The target was a UPF0033 domain-containing protein from Gammaproteobacteria, or possibly one domain of it, with this sequence: MTDTLHELDVRRLLCPMPVIKTQNKVRTLATGDTLKVVCTDPGALSDIPAWCRINGHEVLEMAEQGNEVFVVLRVGQDNGALF

The binder was a 70-residue minibinder that started as: SLMRQARLVQQFIEAFLLFFNNARRDGGSLRRVVRNARREFRRFVRDEGITSRRDIQAFTNVADRHERMA

Predicted structure:
């Protein structure tokens, strides 16, 4: 078993697309995988963590780098919920 | 398939509701949230090949309702 770091580029997307893309990407991943989501919409620092809490994923890191923001999450158990 | 399209549009609606409710709690601009969601929905419909008028109308109805709340 390996924890693989994945990356998802959702720069220049506005609400609610970063969350939708994150959800779709996470459904292709395994429990324990990590995903770095790179955004330019600062609302993502609120929305992606909220989505993670609802779906049982863990937020490992969030930060701003220049004009971008990112969230790193670890995939929890996917219980089949869209939200 | 029509089931796929319904699921995709429902996904969009649920993500919109999350974003709208977060913005409402945080004192954000609700009218801007709805405006951006309508624009992104048109892009989503194009990109995902959504042709179901019923499902397209379902989002439009939700957006109209929330715009009146804004």
């Amino acid at each position: 078993m390996t924890d693989t770091l994945h990356e998802l580029d959702v720069r220049r997307l506005l609400c609610p697309m970063p969350v939708i893309k994150t959800q779709n990407k996470v459904r292709t991943l395994a429990t324990g995988d990590t995903l770095k989501v790179v955004c330019t919409d600062p609302g993502a620092l609120s929305d992606i963590p909220a989505w993670c809490r609802i779906n049982g994923h863990e937020v490992l890191e969030m930060a701003e780098q220049g004009n971008e923001v990112f969230v790193v999450l670890r995939v929890g158990q996917d219980n089949g919920a869209l939200f | 398939s029509l089931m796929r399209q319904a699921r995709l549009v429902q996904q969009f609606i649920e993500a919109f509701l999350l974003f709208f409710n977060n913005a409402r709690r945080d004192g954000g601009s609700l009218r801007r949230v709805v405006r951006n969601a309508r624009r992104e929905f048109r892009r989503f419909v194009r990109d995902e090949g959504i042709t179901s008028r019923r499902d397209i109308q379902a989002f439009t109805n939700v957006a109209d309702r929330h715009e009146r709340m804004a």

The site on the target included a largely nonpolar stretch formed by Leu14, Cys15 and Pro16 in a loop and Met17 and Ile20 in the following helix, with polar Gln23 and Asn24 beyond them. Another helical stretch contributed Ser46, Asp47, Trp51 and Ile54, and the end of the chain added Phe83. All structures and binding outcomes here were computed, not measured.

The first mutant had aspartate in place of Glu14, in the binder's first helix. The starting design could not be placed reliably on the target, so the glutamate's contacts were unknown. The mutant was predicted to bind more tightly and became the parent sequence, on which further mutations were made. Asp14 lay against target Phe83, although that contact did not explain why a shorter acid helped.

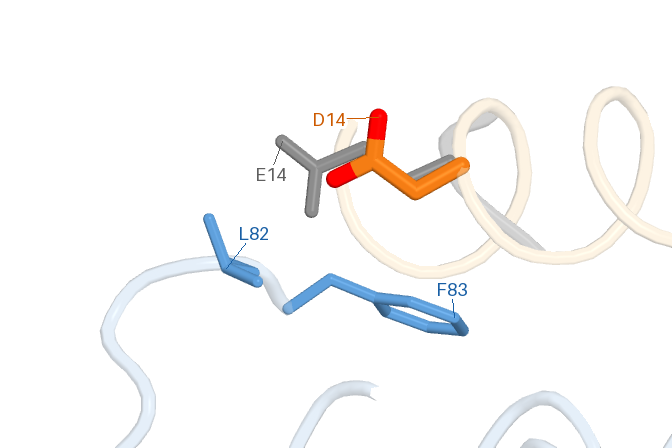
Aspartate (orange) in place of binder Glu14 (gray), with target Leu82 and Phe83 in blue. Only one of the repeated predictions is pictured each time, with dashes for its possible hydrogen bonds; the text counts only contacts that most of the models share.

Next came serine in place of Glu40, a second-helix residue that rested against target Leu14 and Met17. This form was predicted to perform worse against the target than the parent sequence. It had no dependable pose, and the shorter side chain may have given up packing that this parent relied on.

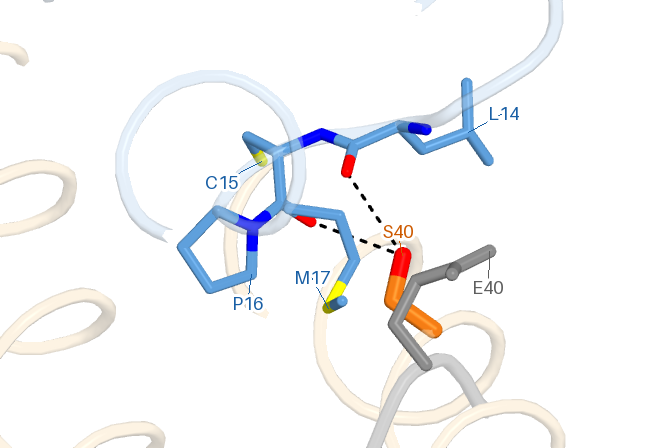
Serine in place of binder Glu40, with target Leu14, Cys15, Pro16 and Met17.

Asparagine in place of Glu40 put a neutral amide where the acid had met target Leu14 and Met17. With this change, the parent sequence was expected to remain by far the better binder. No reliable complex emerged. Asparagine is shorter than glutamate and less comfortable in a helix, and either property could have mattered.

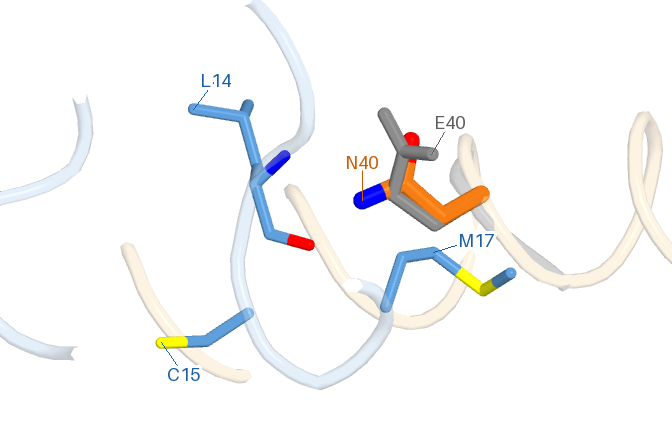
Asparagine in place of binder Glu40, overlaid on the parent's pose, with target Leu14, Cys15 and Met17.

Leucine in place of Gln11 changed a first-helix residue that touched target Ile20 and Gln23 and hydrogen-bonded to Gln23 and Asn24. Predicted engagement with the target faded sharply. The mutant's placement was uncertain, plausibly because a hydrocarbon side chain could not supply those hydrogen bonds.

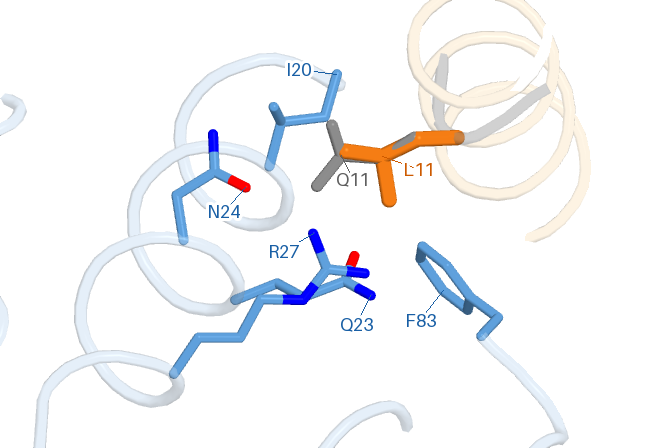
Leucine in place of binder Gln11, overlaid on the parent's pose, with target Ile20, Gln23 and Asn24.

One position along, leucine in place of Phe12 replaced a ring that lay on target Pro16, Met17 and Ile20. The computed strength of binding shrank greatly, and no clear pose was found. Leucine is also hydrophobic, which suggested that this patch needed the ring's size or flat shape as well.

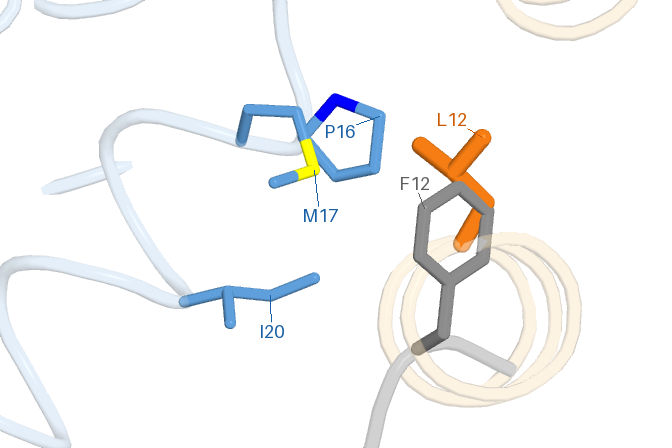
Leucine in place of binder Phe12, with target Pro16, Met17 and Ile20.

Glutamate in place of Leu18 altered the first helix where it met target Trp51 and Phe83. As far as predicted binding went, the mutation was strongly detrimental. The binder could not be positioned with confidence, perhaps because shielding a charge from water beside aromatic rings is costly.

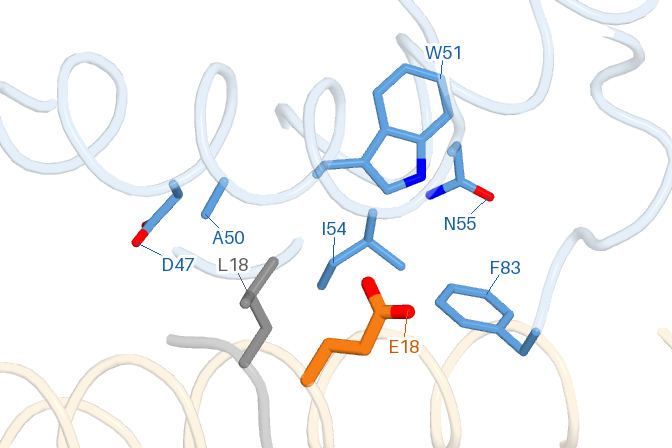
Glutamate in place of binder Leu18, with target residues including Trp51, Ile54 and Phe83.

Leucine in place of Glu40 offered a nonpolar side chain to the glutamate's partners, target Leu14 and Met17. This mutant was predicted to bind far less tightly than the parent sequence, and it lacked a trustworthy pose. Matching hydrophobic neighbors was apparently not enough, and leucine's branched shape may have fitted poorly.

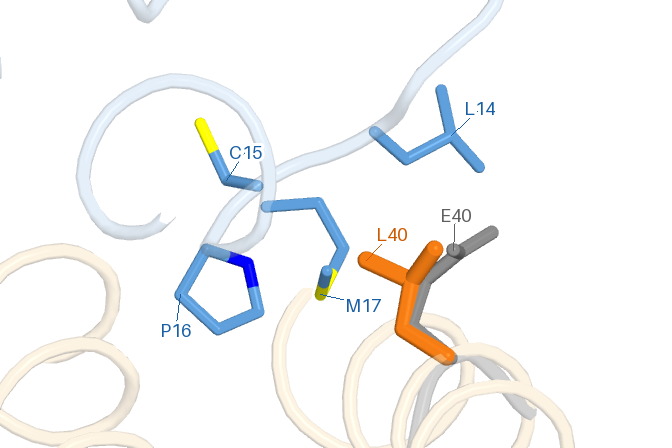
Leucine in place of binder Glu40, overlaid on the parent's pose, with target Leu14 through Met17.

Tyrosine in place of Phe12 added a hydroxyl to the ring that covered target Pro16, Met17 and Ile20. In the predictions, this form performed on a par with the parent sequence, which kept its phenylalanine. Tyr12 touched the same residues. Set beside the leucine result, this pointed to the aromatic ring as the important feature.

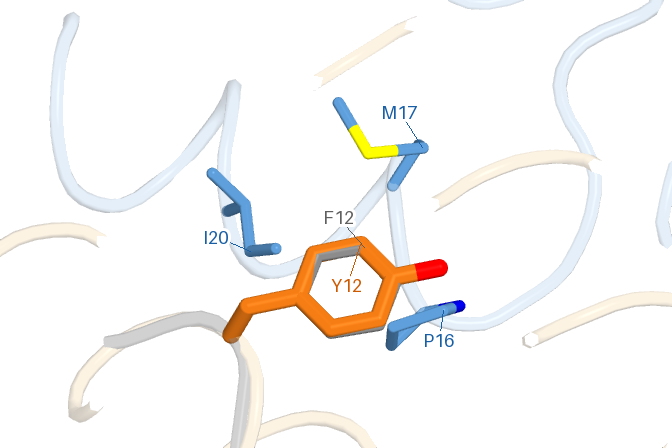
Tyrosine in place of binder Phe12, with target Pro16, Met17 and Ile20.

Leucine in place of Phe44 changed a second-helix residue that leaned on target Met17. The swap left the parent sequence as the better predicted binder, and the mutant's pose was unsettled. Methionine often packs well against aromatic rings, an interaction that leucine may not have reproduced.

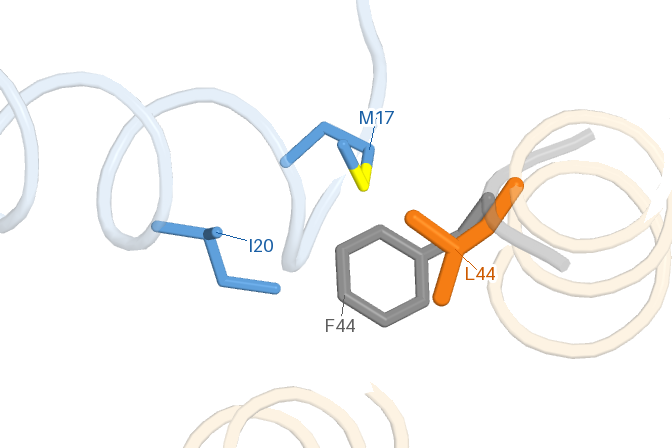
Leucine in place of binder Phe44, with target Met17 and Ile20.

Arginine in place of Gly28 added a long, positive side chain to the loop between the binder's helices, where glycine had made no consistent target contact. Modelled engagement intensified, and this mutant became the parent sequence. Arg28 formed a salt bridge with target Asp47, while binder Asp26 gained a hydrogen bond to target Ser46. The charge pair probably helped anchor this end of the binder.

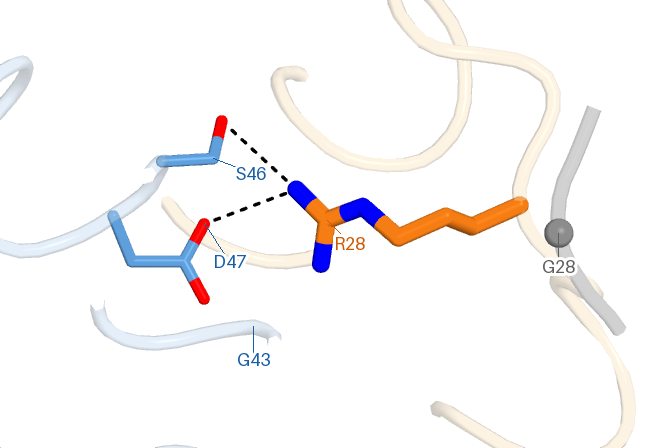
Arginine in place of binder Gly28, with target Gly43, Ser46 and Asp47.

Tryptophan in place of Asn36 enlarged a second-helix residue that sat against target Leu14. Predicted binding strength dropped steeply, and no convincing arrangement of the complex remained. The indole may have been too bulky for the space beside the target's loop.

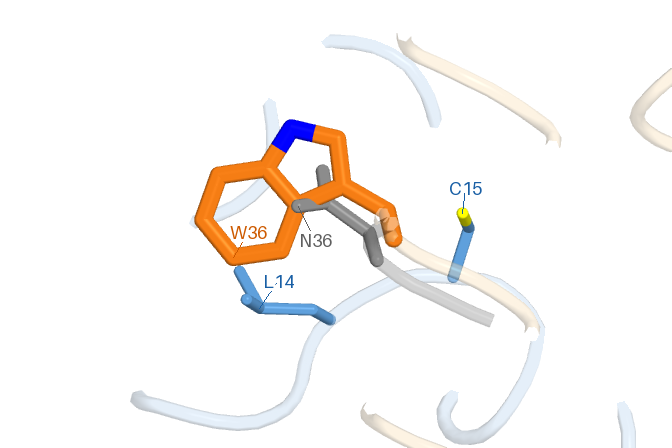
Tryptophan in place of binder Asn36, with target Leu14 and Cys15.

Serine in place of Glu40 was then made in the parent carrying Arg28, where the glutamate still touched target Leu14 and Met17. For predicted binding, the mutation was now beneficial, and it joined the parent sequence. Ser40 hydrogen-bonded to the backbone of target Leu14 and Cys15. Only Arg28 distinguished this mutant from the earlier serine mutant, so its salt bridge may have held the binder where the short hydroxyl could reach. A mutation's value can depend on the rest of the sequence.

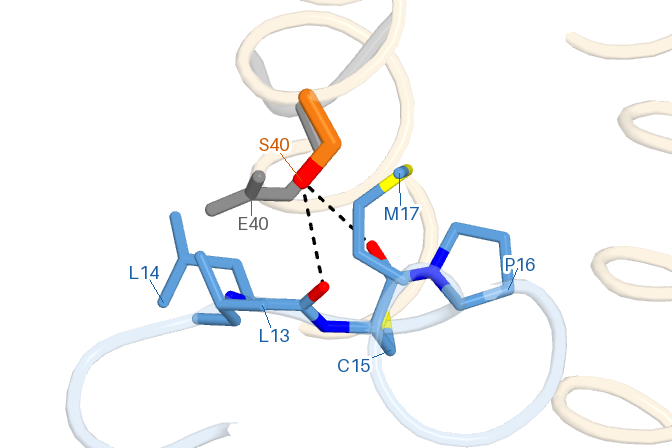
Serine in place of binder Glu40, with target Leu13 through Met17.

Lysine in place of Arg28 kept the positive charge of the loop residue that paired with target Asp47. The mutant was predicted to bind much less tightly than the parent sequence. Lys28 made no lasting contact, and hydrogen bonds disappeared from binder Gln11 to target Gln23, binder Asn22 to the backbone of target Ser46, and binder Asp26 to Ser46. Charge alone seemed insufficient: arginine's reach and broad guanidinium group probably steadied the wider interface.

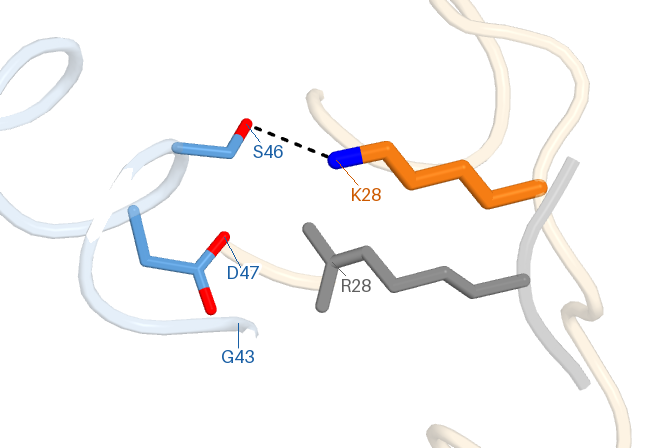
Lysine in place of binder Arg28, with target Gly43, Ser46 and Asp47.

Valine in place of Phe19 put a smaller side chain where the first helix contacted target Cys15 and Asp47. This form was predicted to perform far better than the parent sequence and succeeded it. The valine kept those partners and added target Pro16, while binder Leu18 now reached target Ile54. Removing the ring likely let the helix settle more snugly.

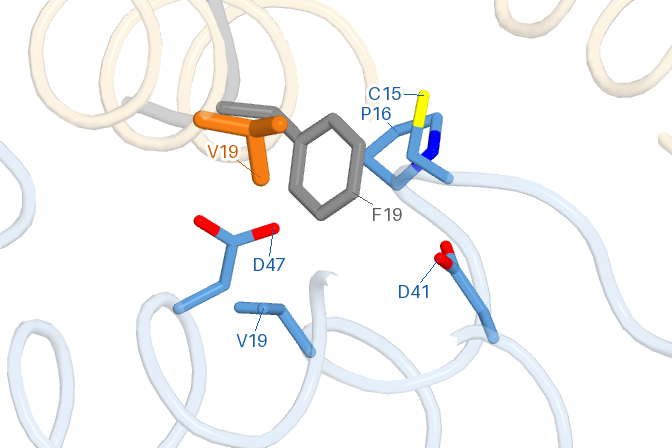
Valine in place of binder Phe19, with target residues including Cys15, Pro16 and Asp47.

Leucine in place of Asp14 removed the charge from a binder residue lying against target Phe83. With this change, the parent sequence was expected to be matched as a binder, and aspartate stayed. The leucine also touched Phe83, and binder Gln11 picked up packing against target Ile20. At this stage, the position apparently did not require an acid.

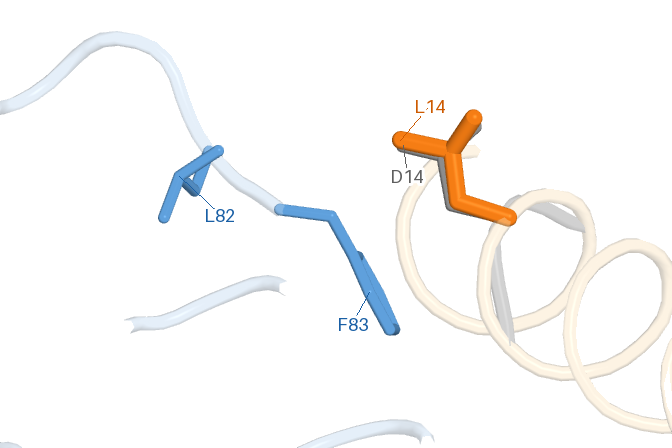
Leucine in place of binder Asp14, with target Leu82 and Phe83.

Glutamine in place of Asn21 lengthened a first-helix amide that had no regular contact with the target. Predicted engagement remained about steady, and the parent sequence was retained. Gln21 found no stable partner either, which probably explained the indifference.

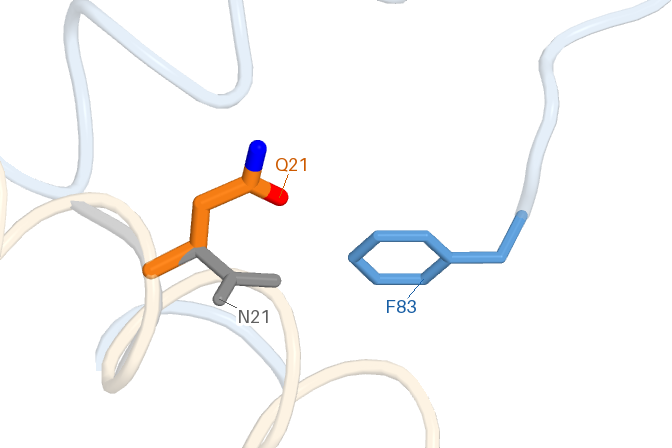
Glutamine in place of binder Asn21, with target Phe83.

The best design overall carried Asp14, Val19, Arg28 and Ser40. It had a confidently modelled interface and was predicted to bind far better than the start. Its sequence was: SLMRQARLVQQFIDAFLLVFNNARRDGRSLRRVVRNARRSFRRFVRDEGITSRRDIQAFTNVADRHERMA

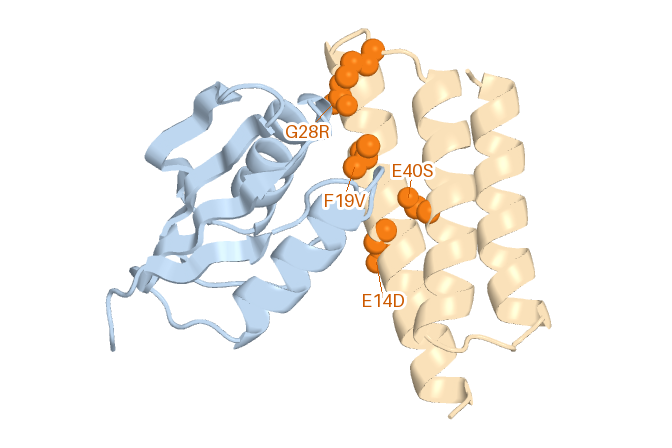
The final complex, with the target in pale blue, the binder in pale orange and side chains that differ from the start as orange spheres.

For this target, the predictions favored a first helix with an aromatic ring at binder position 12 over target Pro16, Met17 and Ile20, Leu18 against target Trp51, Ile54 and Phe83, and a compact valine at 19 beside target Cys15 and Pro16. Polar contacts flanked this core: binder Gln11 bonded to target Gln23 and Asn24, binder Asn22 and Asp26 to target Ser46, and binder Arg28 paired with target Asp47. In the second helix, they favored Asn36 against target Leu14, Phe44 against target Met17 and, once Arg28 was present, Ser40 against the backbone of the target's loop. Binder positions 14 and 21 allowed some latitude.

The predictions argued against leucine at binder positions 11, 12, 40 or 44, asparagine at 40, glutamate at 18, phenylalanine at 19, tryptophan at 36, and glycine or lysine at 28. Shape and hydrogen bonding appeared to matter even where charge or hydrophobicity already suited the site.